Interviewer: The target is a VRR-NUC domain-containing protein from Roseateles, possibly just one domain of it, and the binder is a 71-residue minibinder.

Target sequence: MTDGFENCVCKLLEAEGYWVRRGVRVNLTQDEKRAIGKTSAPRPIVDLVALHFGRNELLALEAKSYADTPGVKLAQMQEEHEVPAGRFKLFTSERYRTVVLERLKQDLIEGGMANAQSTLTLGLLAGKVNQGQSQAIRDLMAARGWLFWSPDDVKAKMAALQD

Starting binder: MKEILERLFRKLATGKLTDEDFKQGVSEIRAKLAEIAAAASSSSGSSSAELEDDREFLELFLFAYYFMYKA

Modelled complex:
């Protein structure tokens, strides 16, 4: 089953010089599982991991069309959860985010794809945003240092490549 | 709407779409946009906002359909 939105944003990332892997499973250690609240939750999966070798940059991205919803809402992104919950856990639970991203980076280093100097940036690439909320979400993401592509951003990037 | 897009993009991903298949897919997406435009002219309030979100979503996917076909 092919995700058309993911296919599109992967092409856009590749055009910007990234190598992209999909559905990257993060194999938390026992201690790391305990650190996120001692849950028996399934392994975390990052939708896209993008690597720019020339700039030594890593992106950990949630990339969804959100076709079945009214789109991403600011309120969803502002939630704070000590125990990870909901569909935006990487953004709403500092504990979950820290543990998962640190493990992801370490796994990439161990696999020869990164090094200790690599930067790792969390981001959201969204196919649908609730009406009128794109700018507010962009401001939140920028304040947190997180990458955000709104649907308009994705469309503009495609247009720029088609000339 | 989701089912149509999934079918079209699955077929596109095979890499074997003919020009006629592509044109038909564009026509299907444009037909959905026309349905939304017609519904929007008779709606107000929260129904209008949902239709606007659906229109923006379909326009994004129409762009993506062209983009991926040419790639």
């Amino acid at each position: 089953m092919t995700d058309g939105f993911e296919n599109c944003v992967c092409k856009l990332l590749e055009a910007e010089g990234y190598w992209v892997r999909r559905g990257v499973r993060v194999n938390l250690t026992q201690d790391e599982k305990r650190a996120i609240g001692k849950t028996s939750a399934p392994r975390p999966i990052v939708d896209l991991v993008a690597l720019h070798f020339g700039r030594n940059e890593l992106l950990a991205l949630e990339a969804k069309s959100y076709a079945d919803t009214p789109g991403v809402k600011l309120a969803q992104m502002q939630e704070e959860h000590e125990v990870p919950a909901g569909r935006f856990k990487l953004f709403t639970s500092e504990r979950y985010r820290t543990v998962v991203l640190e493990r992801l980076k370490q796994d990439l280093i161990e696999g020869g794809m990164a090094n200790a100097q690599s930067t790792l940036t969390l981001g959201l690439l969204a196919g649908k945003v609730n009406q009128g909320q794109s700018q507010a979400i962009r401001d939140l993401m920028a304040a947190r240092g997180w990458l955000f592509w709104s649907p308009d951003d994705v469309k503009a990037k495609m247009a720029a490549l088609q000339d | 709407m989701k089912e149509i897009l999934e079918r079209l993009f699955r077929k596109l991903a095979t890499g074997k779409l003919t020009d006629e298949d592509f044109k038909q897919g564009v026509s299907e997406i444009r037909a959905k946009l026309a349905e939304i435009a017609a519904a929007a002219s008779s709606s107000s309030g929260s129904s209008s906002a949902e239709l606007e979100d659906d229109r923006e979503f379909l326009e994004l996917f129409l762009f993506a359909y062209y983009f991926m076909y040419k790639a």

What is the site like?

Designer: It combines target helices bearing C8, K11, K155 and M158 with loops bearing Y66, K128 and Q131. Every structure and binding effect we discuss comes from computation, not measurement.

Interviewer: Round one mutates the binder with A13V+E59M. What happens?

Designer: The predicted effect is negative, so the start remains the working design. These mutations lie in helices 1 and 3, but neither design has a reliable placement on the target, so contacts cannot explain it.

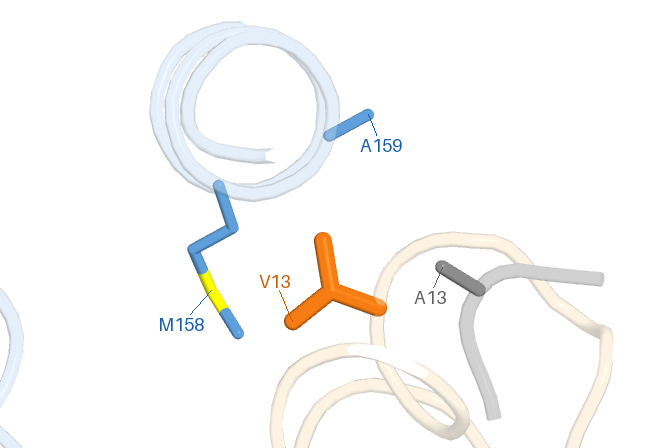
A13V near target M158 and A159, with the old binder laid onto the new pose (old side chain gray, new orange, target residues blue). Dashes in these pictures mark polar contacts in a single prediction; the text counts only contacts that most of the models share.

Interviewer: What about F9D+F57Q?

Designer: The modelled interaction gets much stronger, and both mutations are kept. A defined pose appears: D9 in helix 1 hydrogen-bonds to target Y66 and the G4 backbone, and Q57 in helix 3 to target K128 and the Y66 backbone. Phenylalanine side chains cannot make these bonds, which may explain the pair's advantage.

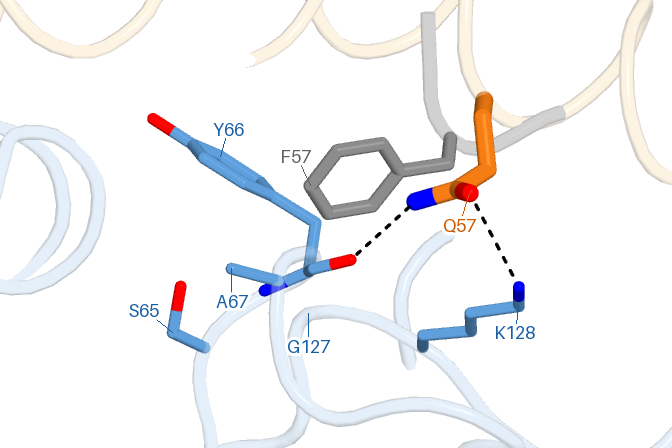
F57Q beside target Y66, G127 and K128.

Interviewer: And F63N+F67Q, in helix 3?

Designer: That is predicted to be strongly deleterious. F63 rests against target K155 and A159, and F67 against K11, L12, M158 and L161. The polar replacements leave no dependable pose, probably because that hydrophobic cover is lost.

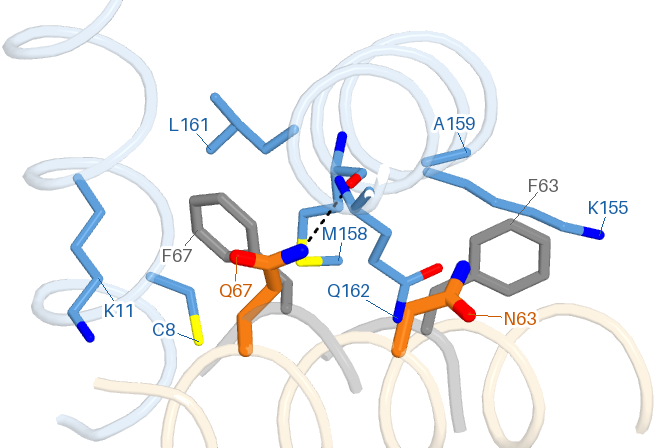
F63N+F67Q near target K11, K155 and M158.

Interviewer: How does L60F+A64V fare in the same helix?

Designer: It is expected to be a stronger binder and becomes the working design. Position 60 keeps target Y66 and G127, trading K155 for F5, P151 and V154. Position 64 extends from target M158 to C8 and Y66. The added packing seems to outweigh a lost salt bridge between binder E59 and target K155.

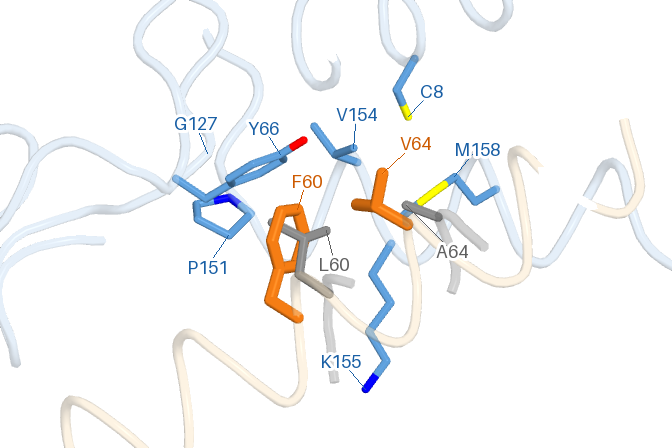
L60F+A64V among target C8, Y66, P151 and M158.

Interviewer: Round five is D9E+L12F, in helix 1.

Designer: The modelled interaction gets much weaker. E9 still bonds to target Y66 but misses the G4 backbone, while positions 12 and 13 lose their backbone bonds to target N7. The larger side chains may unseat this helix.

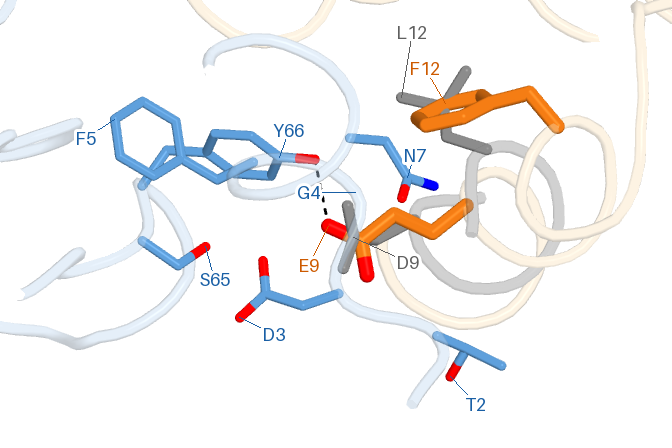
D9E+L12F beside target G4, N7 and Y66.

Interviewer: What does F61R+F67L do?

Designer: Its predicted effect is strongly negative, and the placement becomes uncertain. In the working design, F61 touches target Y66, and F67 spans the patch around target L12 and M158. The new charge, the smaller side chain or both could be responsible.

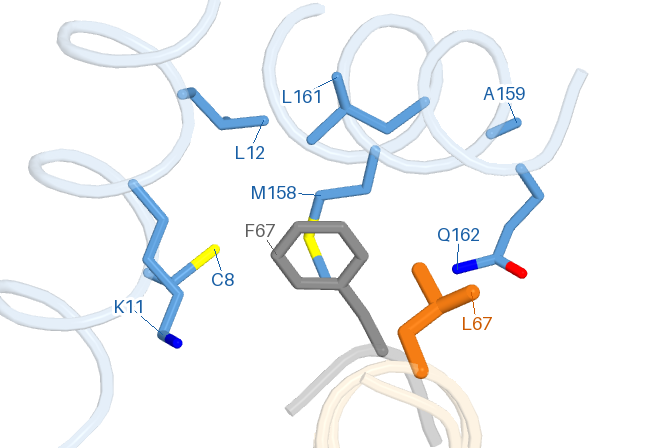
F67L facing target K11, L12 and M158.

Interviewer: And D9W+E56Q+A71E?

Designer: This is expected to be a weaker binder. W9 lies against target T2, D3, G4 and N7 but gives up aspartate's hydrogen bonds, a plausible cost. Q56 in helix 3 gains a hydrogen bond to target K128, and the terminal residue 71 still touches target K11.

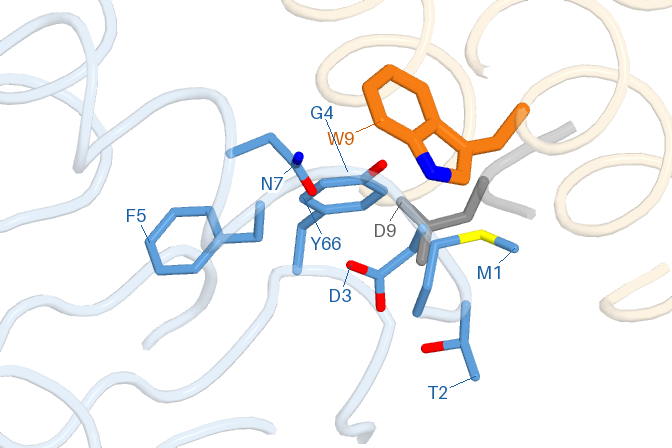
D9W near target T2, D3, G4 and N7.

Interviewer: Round eight brings E50S+V64A.

Designer: The modelled interaction gets weaker. Position 50 in helix 3 makes no lasting contact either way. Alanine at 64 keeps target M158 but no longer reaches C8 or Y66, which may account for the decline.

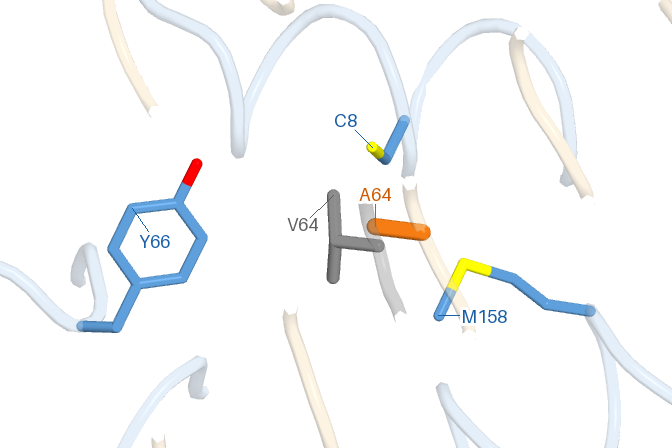
V64A beside target C8, Y66 and M158.

Interviewer: What comes of F60Q+F67M+M68R?

Designer: It is predicted to be highly deleterious, with no settled pose. Two well-packed rings disappear, and a charge replaces M68, which lies against target N7, C8 and K11. Their separate costs are unknown.

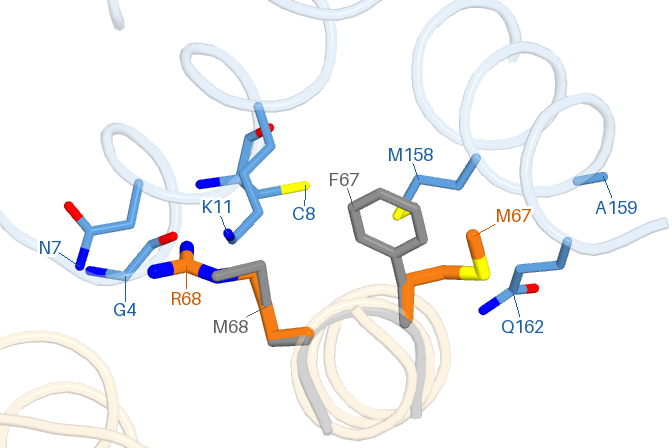
F67M+M68R laid onto the earlier design's pose, near target N7, C8 and K11.

Interviewer: And E56I+F60R+F61S?

Designer: Expect a far weaker binder, again without a reliable placement. E56 only grazes target Q131, whereas both phenylalanines contact target Y66. Arginine probably suits F60's largely nonpolar pocket poorly, though nothing isolates it.

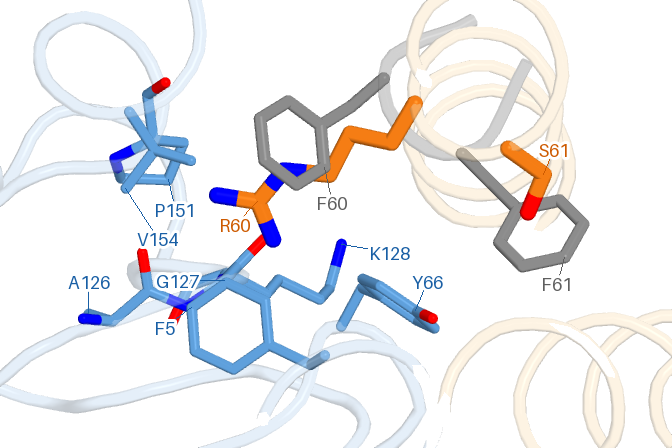
F60R+F61S laid onto the earlier design's pose, near target F5, Y66 and P151.

Interviewer: How about A13G+V64N?

Designer: The predicted effect is sharply negative. G13 loses alanine's contact with target D3 and may loosen helix 1. N64 hydrogen-bonds to target Y66 but leaves M158, suggesting that a polar bond is a poor substitute for packing here.

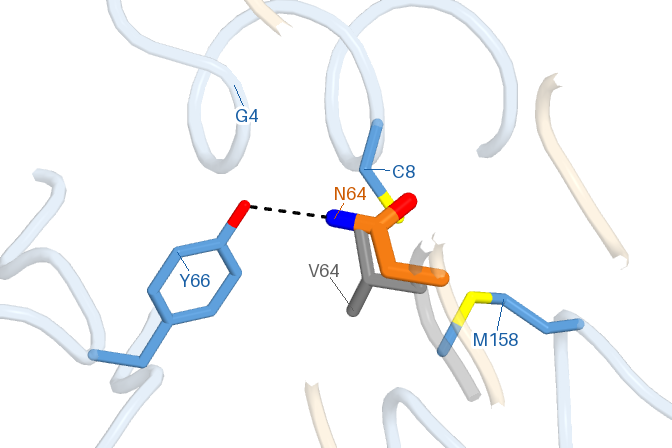
V64N among target C8, Y66 and M158.

Interviewer: Round twelve is L12Y+M68R.

Designer: The modelled interaction weakens greatly. Y12 loses leucine's contact with target G4, and the backbone bonds from positions 12 and 13 to target N7 vanish. R68 leaves target N7, C8 and K11 for G4. Both helices thus appear to lose their hold around N7.

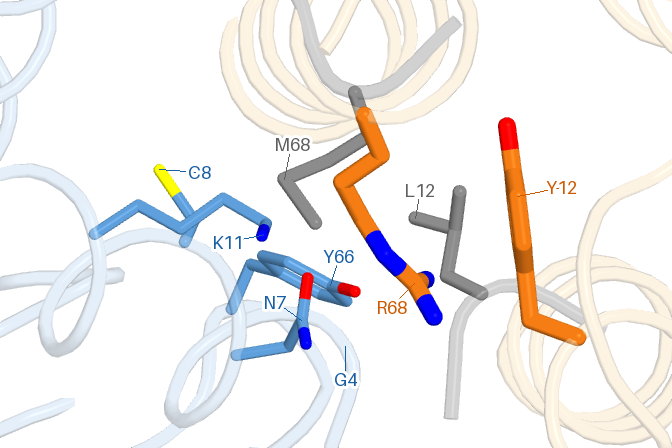
L12Y+M68R near target G4, N7, C8 and K11.

Interviewer: What follows from F60M+A71Q?

Designer: A much weaker binder is expected. Position 71 still touches target K11, but M60, while picking up target K155, loses F5 and V154. Hydrophobicity alone seems insufficient, and the ring's shape probably matters.

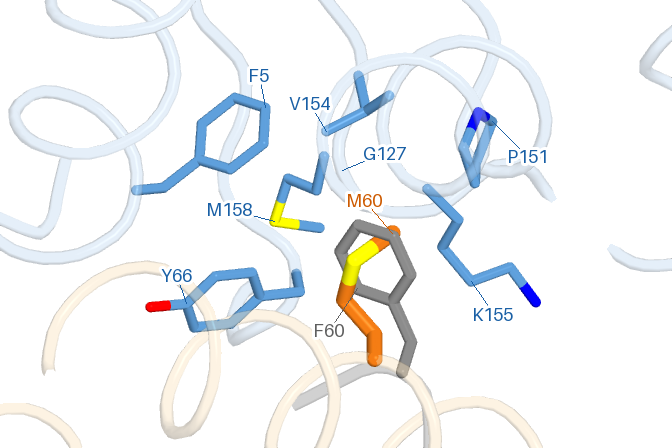
F60M among target F5, Y66, V154 and K155.

Interviewer: And D53S+V64K+A71D?

Designer: That combination is predicted to be severely deleterious, and no clear pose remains. It removes the salt bridge from D53, in helix 3, to target K128, and adds an acid at the end that touches target K11. Lysine at 64 probably fits badly between target C8, Y66 and M158.

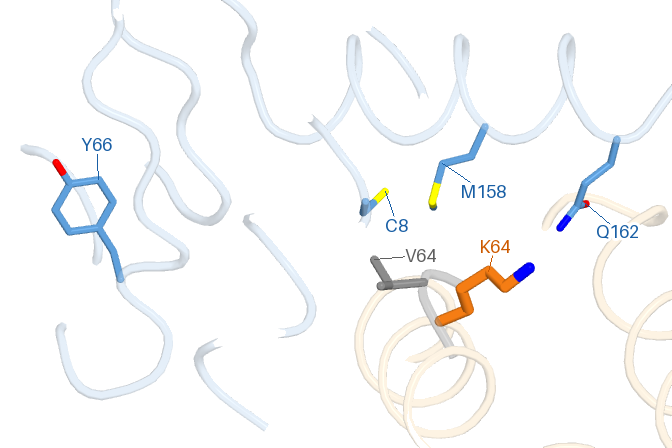
V64K beside target C8, Y66 and M158.

Interviewer: What about F61L+V64A+F67Y?

Designer: It is predicted to be beneficial, and all three mutations enter the working design. Y67 retains most of phenylalanine's packing and adds a hydrogen bond to the target K11 backbone. L61 still touches target Y66, and binder A49 and E52 gain contacts with target Q131. A64 keeps only target M158, as in round eight, so the other mutations may be compensating for it.

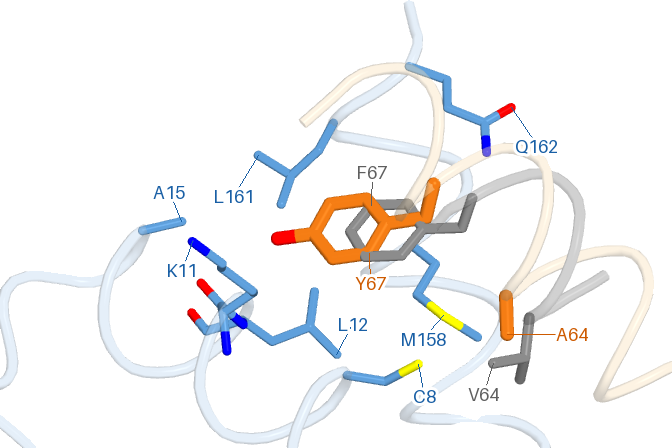
V64A+F67Y near target K11, L12, M158 and L161.

Interviewer: And E52T+E56N+Y66H, in helix 3?

Designer: The predicted effect is negative. E56 forms a salt bridge with target K128 in the working design, and its loss with N56 is a likely cause. Position 52 still contacts target Q131, and the binder's own residue 66 only brushes target Q162 either way.

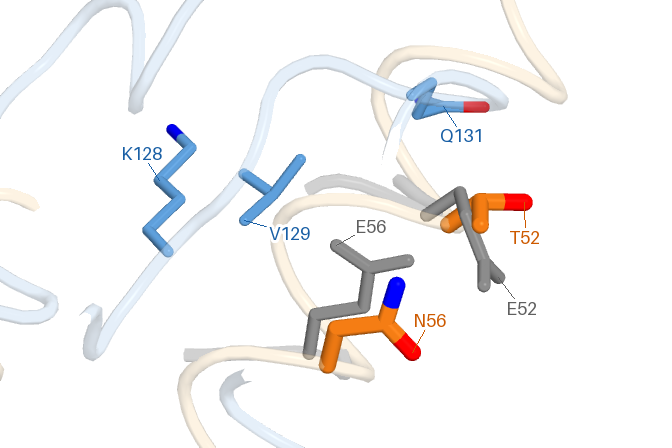
E52T+E56N beside target K128, V129 and Q131.

Interviewer: Which design ranks highest overall?

Designer: The one from round fifteen, expected to be a far stronger binder than the start. It carries F9D+F57Q+L60F+F61L+F67Y, with position 64 back at alanine.

Its sequence: MKEILERLDRKLATGKLTDEDFKQGVSEIRAKLAEIAAAASSSSGSSSAELEDDREQLEFLLFAYYYMYKA

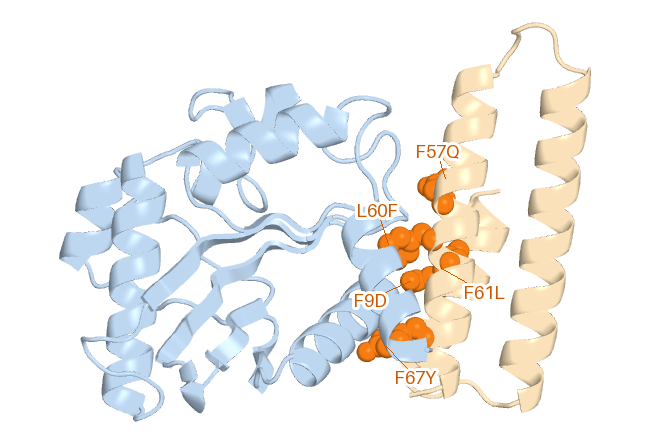
The whole final complex, target pale blue and binder pale orange, with side chains that differ from the start as orange spheres.

Interviewer: So what does this target want from a binder?

Designer: The predictions favor a hydrophobic face on helix 3. That means phenylalanine at 60 against target F5, Y66 and V154, phenylalanine at 63 over K155 and A159, and tyrosine at 67, packing near M158 while bonding to the K11 backbone. Binder L61, M68 and alanine or valine at 64 complete the face.

Around it, they favor polar partners: binder D9 and Q57 bonding to target Y66, acids at 53 and 56 for target K128, and another at 59 for target K155. Binder L12 and A13 supply backbone bonds to target N7.

Since the mutations come in groups, individual preferences are inferences. Still, the predictions argue against larger side chains at 9 and 12, losing the rings at 60, 63 and 67, and putting charged or small polar residues in the hydrophobic face.